# Fitting a helical minibinder to a YmaF family protein

The surface this binder covers is a set of strands and their flanking loops on a YmaF family protein from Clostridia. It offers aromatic and aliphatic side chains to pack against, exposed backbone for hydrogen bonding, and several positive charges.

Target sequence: MYYINIHTHPYFLPTKVDDGHLHYMRAYTMPAPGEIDNHIHLYSGETSFNQGHVHYYRGATGSAVPLPGGRNHYHLLQGETTYDQGHKHFYRGNTGGSIRV

Starting binder, 93 residues: DEEEEEEEEREYKKKYDFLAEAAIPIIDELHKAYKKYKKKDKKKAKIVLEVKEEFVEFIYDMNAEIYYISLKELKKKMKKVKKKIKKILKKLQ

Binder helix 1 runs from target Arg71 and Arg100, across target Phe12, to the loop around target His21. Helix 2 returns past target Pro14 to the target segment from Gly93 to Gly97. All structures and binding effects here, however believable, are computed and not measured. Each candidate is made from, and compared with, the best design so far, called the incumbent.

## The two ends of the interface

Glu6Asp/Tyr68Leu is predicted to be tolerated, leaving the starting design as the incumbent. The shorter acid at binder position 6 forms its salt bridge with target Arg71 instead of Arg100, while the leucine only grazes target Pro68, where the tyrosine rests. Neither original contact appears essential.

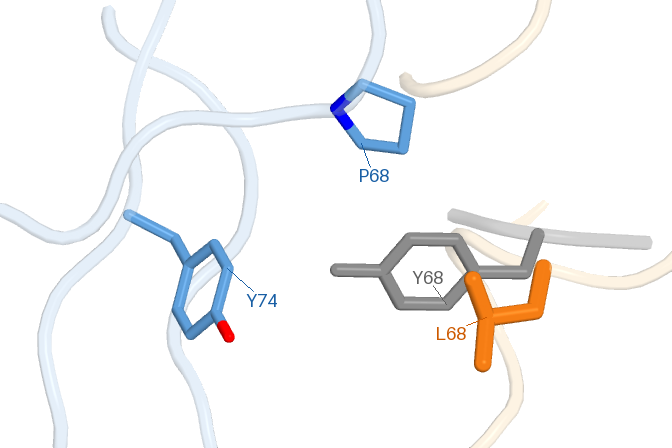
Tyr68Leu beside target Pro68 and Tyr74, with the old side chain in gray, the new one in orange and target residues in blue. Here and below, any dashes link polar atoms that lie close in one sampled model; the text counts only contacts that most of the models share.

Glu2Asn/Glu5Arg/Asp17Ala is predicted to be damaging. Binder position 2 loses its salt bridge to target Arg100, and position 5 trades a hydrogen bond to target Tyr2 for a place beside that same arginine. Repulsion between like charges is a plausible cause, although three acids disappear together and their effects cannot be separated.

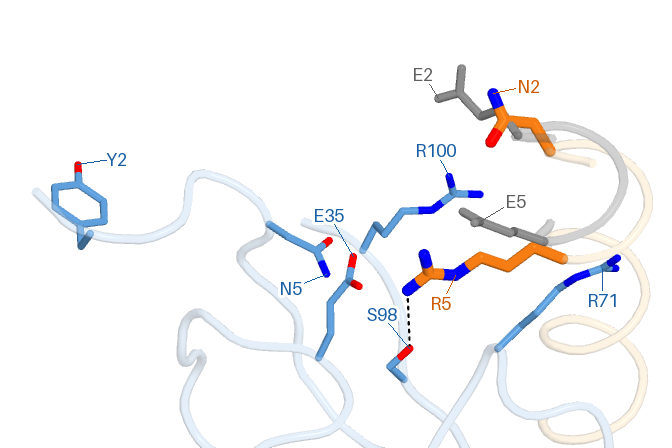
Glu5Arg and Glu2Asn, with target residues including Tyr2, Arg71 and Arg100.

The prediction for Glu6Val/Lys52Phe is also damaging. Valine cannot keep the salt bridge to target Arg100. At the opposite end, phenylalanine lies against target Val17 and Leu22 but lacks the lysine's hydrogen bond to the backbone of target Gly20. Binder Val56 also loses its packing, which suggests that the ring disturbs the local fit.

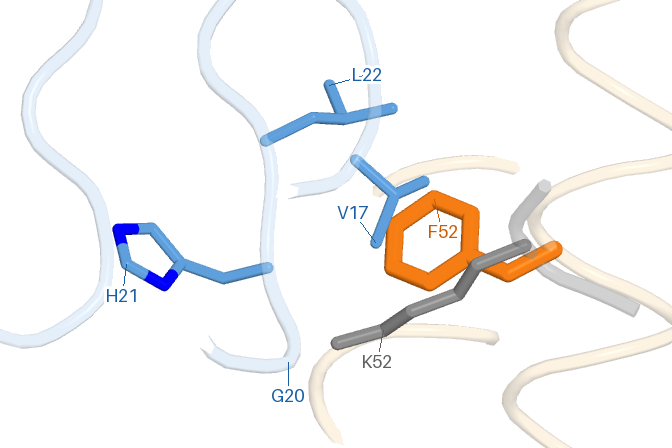
Lys52Phe beside target Val17, Gly20, His21 and Leu22.

## Along helix 1

Lys13Glu is predicted to be neutral and is not kept. The lysine leans on target Ile99, which the glutamate hardly reaches, and binder Glu6 and Glu9 lose their salt bridges to target Arg100. Such bridges may contribute little when water competes for the charges.

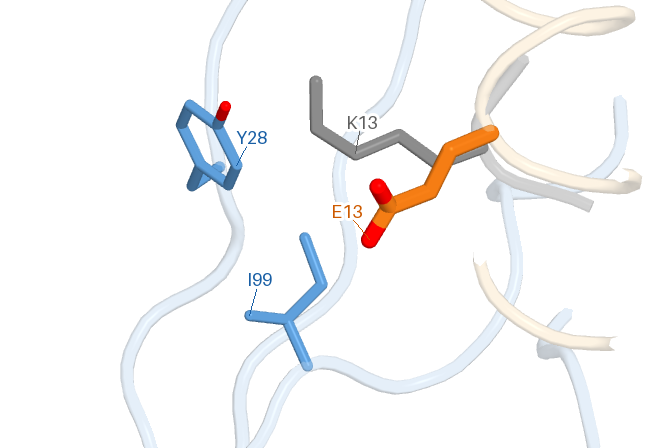
Lys13Glu near target Tyr28 and Ile99.

Tyr16Met is predicted to be advantageous, and this candidate becomes the incumbent. The tyrosine contacts target Pro10, Tyr11, Phe12, Thr95 and Gly96 and hydrogen-bonds to the target backbone, whereas methionine touches only target Phe12. Its binder neighbors gain, however: Lys13 meets target Pro10, Asp17 pairs with target Arg26, and Leu19 reaches target Phe12. A flexible side chain may let the helix settle better than a rigid ring does.

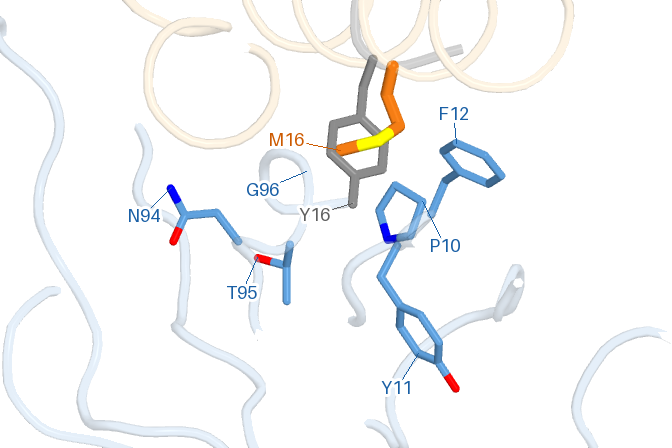
Tyr16Met among target Pro10, Tyr11, Phe12, Asn94, Thr95 and Gly96.

Glu6Thr comes out as damaging in the prediction. Neither side chain has a lasting contact with the target, so direct contacts do not explain the result. Elsewhere, binder Glu2 loses its salt bridge and binder Asn63 a hydrogen bond. Threonine, branched close to the backbone, suits helices less well than glutamate and might act indirectly.

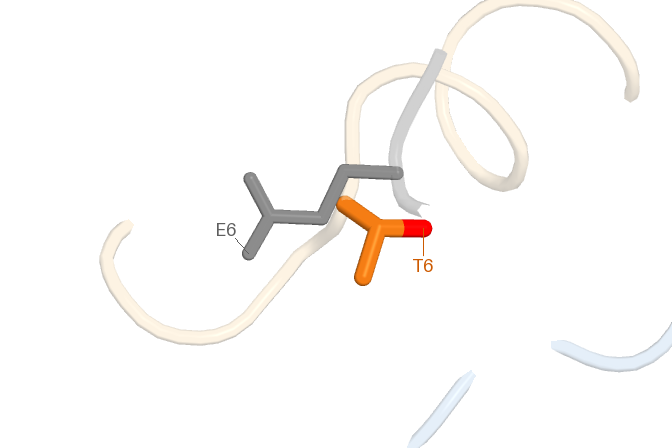
Glu6Thr, with no target residue close enough to be drawn.

## The target's exposed backbone

Met16Tyr/His31Asn/Tyr67Asn is expected to be damaging. The restored tyrosine bonds to the target backbone from Asn94 to Gly96 but lacks methionine's contact with target Phe12. Binder Asn31 gives up the histidine's contacts with target Asn50, and binder Asn67 keeps its bond to the backbone of target Thr95 while losing those to target Gly96 and Gly97. This candidate alone cannot show which edit is responsible.

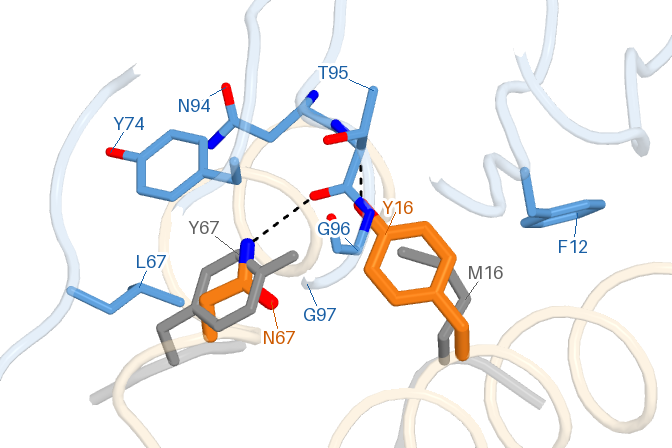
Tyr67Asn and Met16Tyr with target Phe12, Leu67, Tyr74 and Asn94 through Gly97.

His31Asn/Glu53Asp/Tyr67Asn is predicted to be advantageous, and all three edits enter the incumbent. Binder Asn31 retains only the hydrogen bond to the backbone of target Leu22, and binder Asp53 still touches target Val17. Binder Asn67 preserves the tyrosine's packing partners and bonds to the backbone of target Thr95 and Gly97, while binder Met16 spreads onto target Pro10, Tyr11 and Thr95. Because the previous candidate has the same asparagines, the difference lies in keeping Met16, adding Asp53, or both.

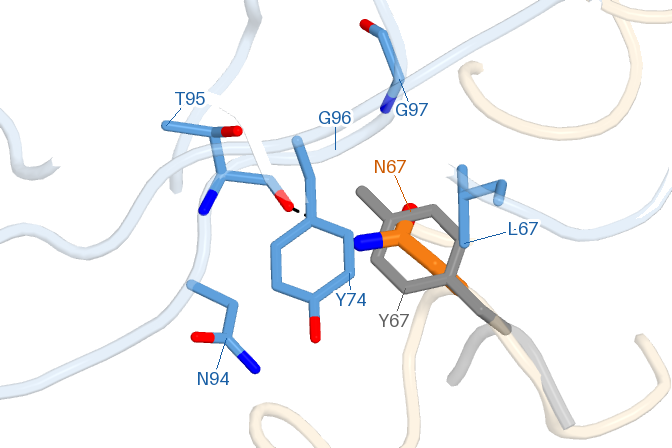
Tyr67Asn beside target Leu67, Tyr74 and Asn94 through Gly97.

With Asp53Glu/Ile59Val/Tyr68Val, the edits are predicted to be tolerated and the incumbent stays. Either acid touches target Val17, and binder Val59 adds target Phe12 to the existing contact with target Pro14. Binder Val68 keeps target Pro68 but lets go of target Leu67 and Tyr74. The harmless reversal at position 53 hints that aspartate is not the main source of the preceding gain.

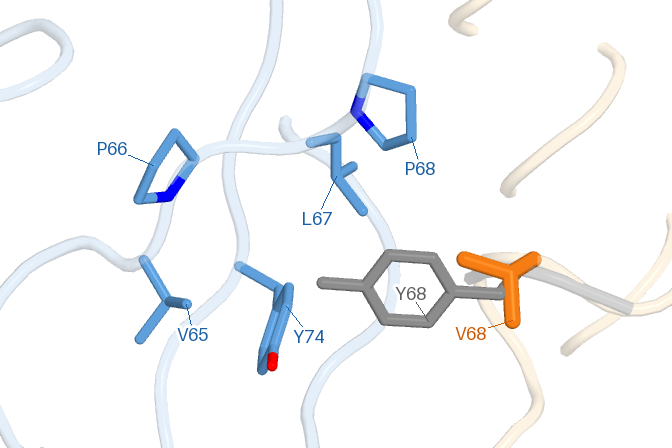
Tyr68Val near target Val65 through Pro68 and Tyr74.

Glu29Ala/Asn63Gln is computed to be damaging. Binder position 29 has no stable target contact either way, which points toward position 63. Glutamine still bonds to the backbone of target Phe12 and Asn94, but loses asparagine's close fit against target Gly93 and Asn94. Binder Tyr60 and Ala64 lose hydrogen bonds too, as though the extra methylene nudges helix 2 away.

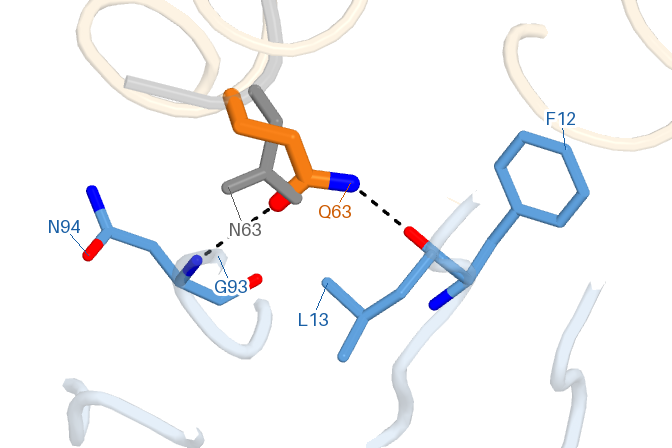
Asn63Gln with target Phe12, Leu13, Gly93 and Asn94.

## The aromatic center and the charged edge

Ala20Glu/Ile24Phe is predicted to be severely damaging. In the incumbent, both binder residues sit on target Phe12, with the alanine also against target Arg26 and the isoleucine against target Tyr24. The candidate cannot be placed reliably on the target, so its contacts are unknown. Crowding by larger side chains, perhaps with burial of a charge, is a reasonable inference.

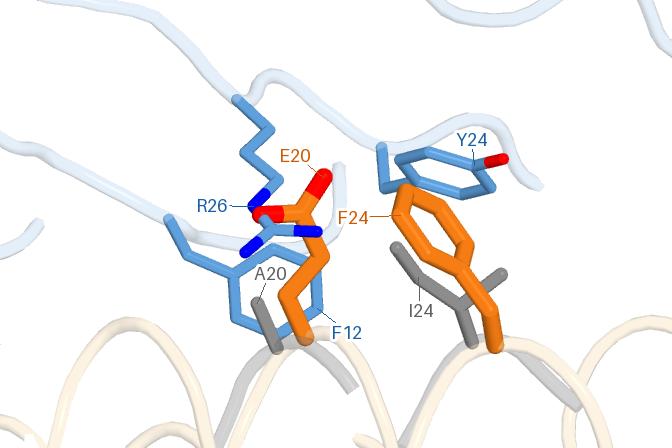
Ile24Phe and Ala20Glu laid onto the earlier design's pose, with target Phe12, Tyr24 and Arg26.

For Glu4Phe/Glu9Lys, the predicted effect is damaging. Phenylalanine replaces a salt bridge to target Arg71 with simple packing. Binder Glu9 touches target Ile99 and engages both the backbone and the charge of target Arg100; lysine loses these contacts and brings a positive charge close to that arginine, probably repelling it.

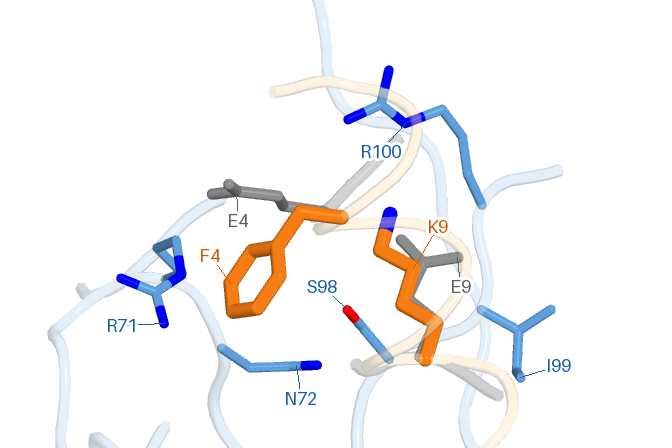
Glu9Lys and Glu4Phe with target Arg71, Asn72, Ser98, Ile99 and Arg100.

Glu9Gln/Ile24Leu/Ile27Thr is predicted to be tolerated and is not carried forward. Glutamine loses the salt bridge but keeps the bond to the backbone of target Arg100. Leucine covers target Phe12 and Tyr24 as isoleucine does, and threonine exchanges contact with target Leu22 for a hydrogen bond to target Tyr24. Hydrogen bonds gained and lost elsewhere may roughly cancel.

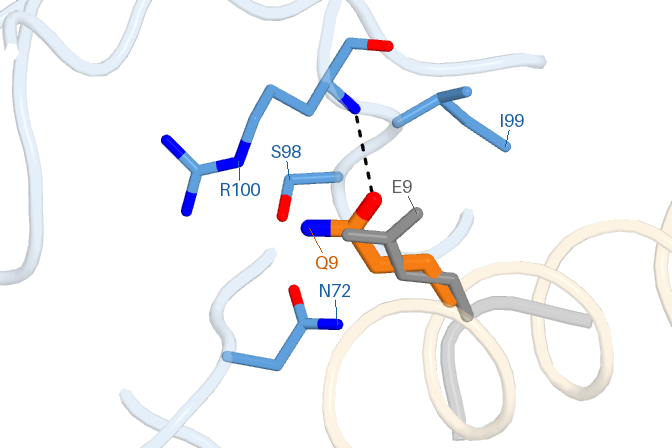
Glu9Gln beside target Asn72, Ser98, Ile99 and Arg100.

## Helix 2 and the rim of the site

Lys52Met/Tyr68Ile is predicted to be advantageous and takes over as the incumbent. Methionine gives up the lysine's bond to target Gly20 and nestles against target Val17 and His21, while binder Asn31 gains a backbone hydrogen bond to target Gln51. The isoleucine holds none of the tyrosine's contacts with target Leu67, Pro68 and Tyr74. Nonpolar packing by methionine is an attractive explanation, but neither edit is tested alone.

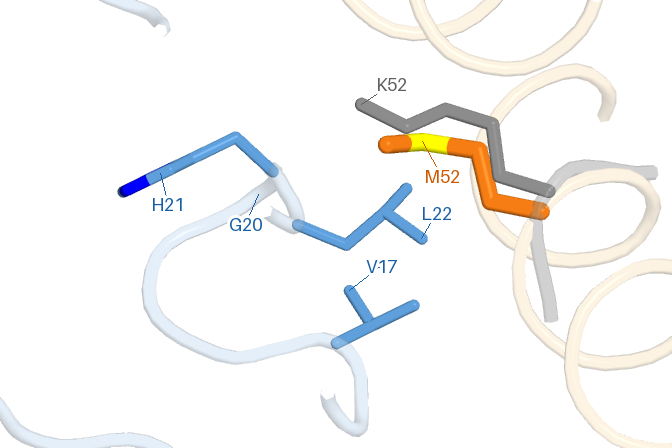
Lys52Met with target Val17, Gly20, His21 and Leu22.

On its own, Asn63Lys is predicted to be damaging. Lysine reaches target Leu13 and still bonds to target Asn94, but the bond to the backbone of target Phe12 disappears, as does the one from binder Ala64 to target Asn94. Together with the glutamine result, this suggests that the site needs an amide of just asparagine's length.

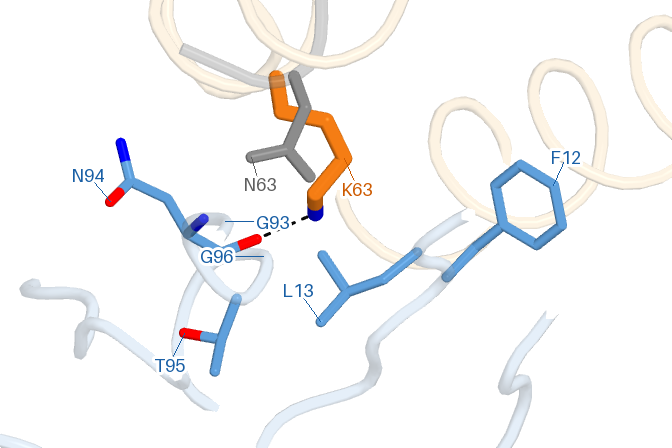
Asn63Lys among target Phe12, Leu13 and Gly93 through Gly96.

Glu4Val is expected to be tolerated, so the incumbent stands. Valine rests against target Arg71 in place of the salt bridge, with no other contacts changing. That charge pair seems dispensable.

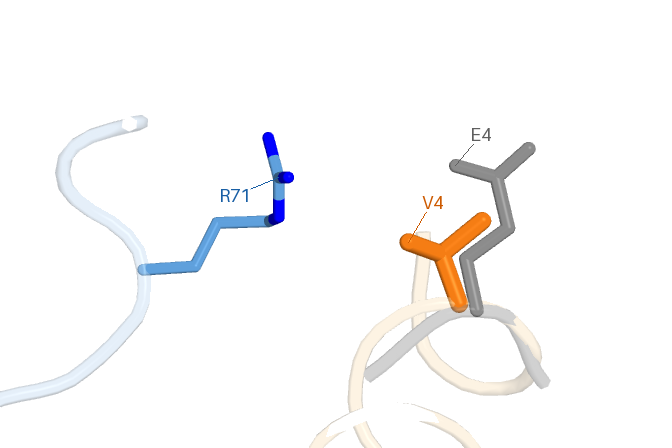
Glu4Val next to target Arg71.

Glu9Gln, now alone, is predicted to be neutral and is not adopted. Glutamine keeps hold of target Ile99 and the backbone of target Arg100 and adds target Ser98, although the salt bridges of binder positions 9 and 4 are lost. Position 9 apparently can do without a negative charge when its hydrogen bond survives.

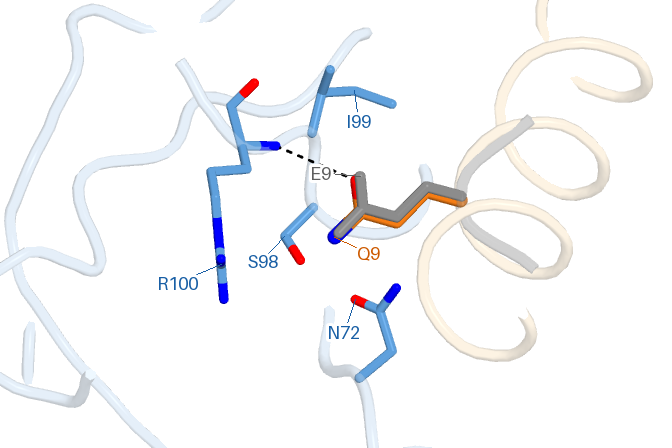
Glu9Gln with target Asn72 and Ser98 through Arg100.

The prediction for Ile59Val/Ile68Val is that both edits together are tolerated, without displacing the incumbent. Binder Val59 still meets target Pro14, and binder Val68 picks up a contact with target Pro68. Removing a methyl group at each site seems to matter little.

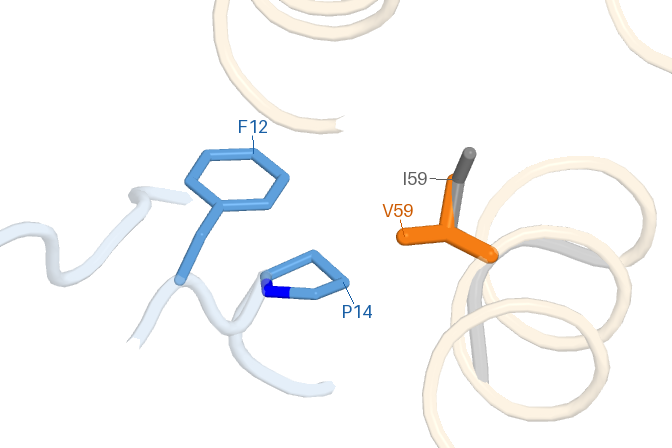
Ile59Val near target Phe12 and Pro14.

Lys35Arg/Met52Leu is predicted to be damaging. Arginine presses against target Gln51, which the lysine only brushes, and binder Asn31 loses its bond to that residue. Leucine contacts target Val17 and Leu22, as phenylalanine does at this position, and misses target His21. Unbranched methionine may follow this loop better, though the arginine could equally be responsible.

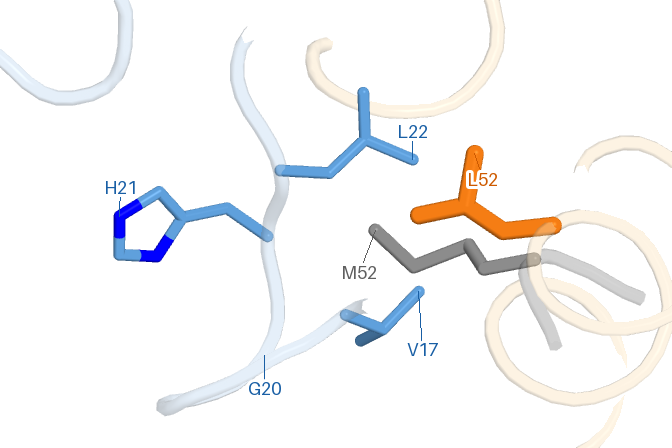
Met52Leu beside target Val17, Gly20, His21 and Leu22.

## The whole interface

The best design overall carries Tyr16Met/His31Asn/Lys52Met/Glu53Asp/Tyr67Asn/Tyr68Ile, a combination predicted to be strongly advantageous over the start.

Final sequence: DEEEEEEEEREYKKKMDFLAEAAIPIIDELNKAYKKYKKKDKKKAKIVLEVMDEFVEFIYDMNAEINIISLKELKKKMKKVKKKIKKILKKLQ

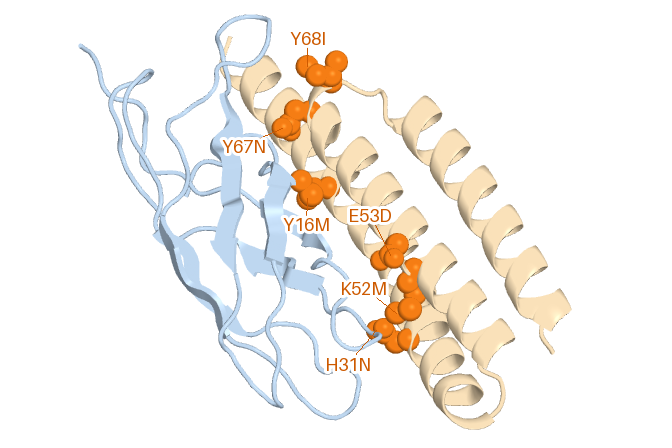
The final complex, with the target in pale blue, the binder in pale orange and the side chains that differ from the start as orange spheres.

The predictions favor a binder that surrounds target Phe12 with nonpolar side chains of modest size: Met16, Leu19, Ala20, Ala23 and Ile24. Methionine in place of tyrosine at position 16 is the one gain traced to a single edit. Leucine appears acceptable at position 24, but glutamate at 20 combined with phenylalanine at 24 is the clearest thing to avoid.

Against the target's exposed backbone, they favor short amides. Binder Asn63 has the firmest support, while Asn31 and Asn67 succeed as part of a group, with Met16 present. Near target Val17 and His21, candidates with methionine at binder position 52 fare better than those with leucine or phenylalanine, always with other edits alongside. Binder position 59 accepts isoleucine or valine against target Pro14, and position 68 is permissive.

Around the target's arginines, the predictions favor a generally acidic helix 1, with binder Asp17 and Glu21 facing target Arg26 and the N-terminal glutamates facing target Arg71 and Arg100. Individual salt bridges at binder positions 4 and 9 can be spared, but position 6 does best as an acid, and positive side chains are best kept away from target Arg100.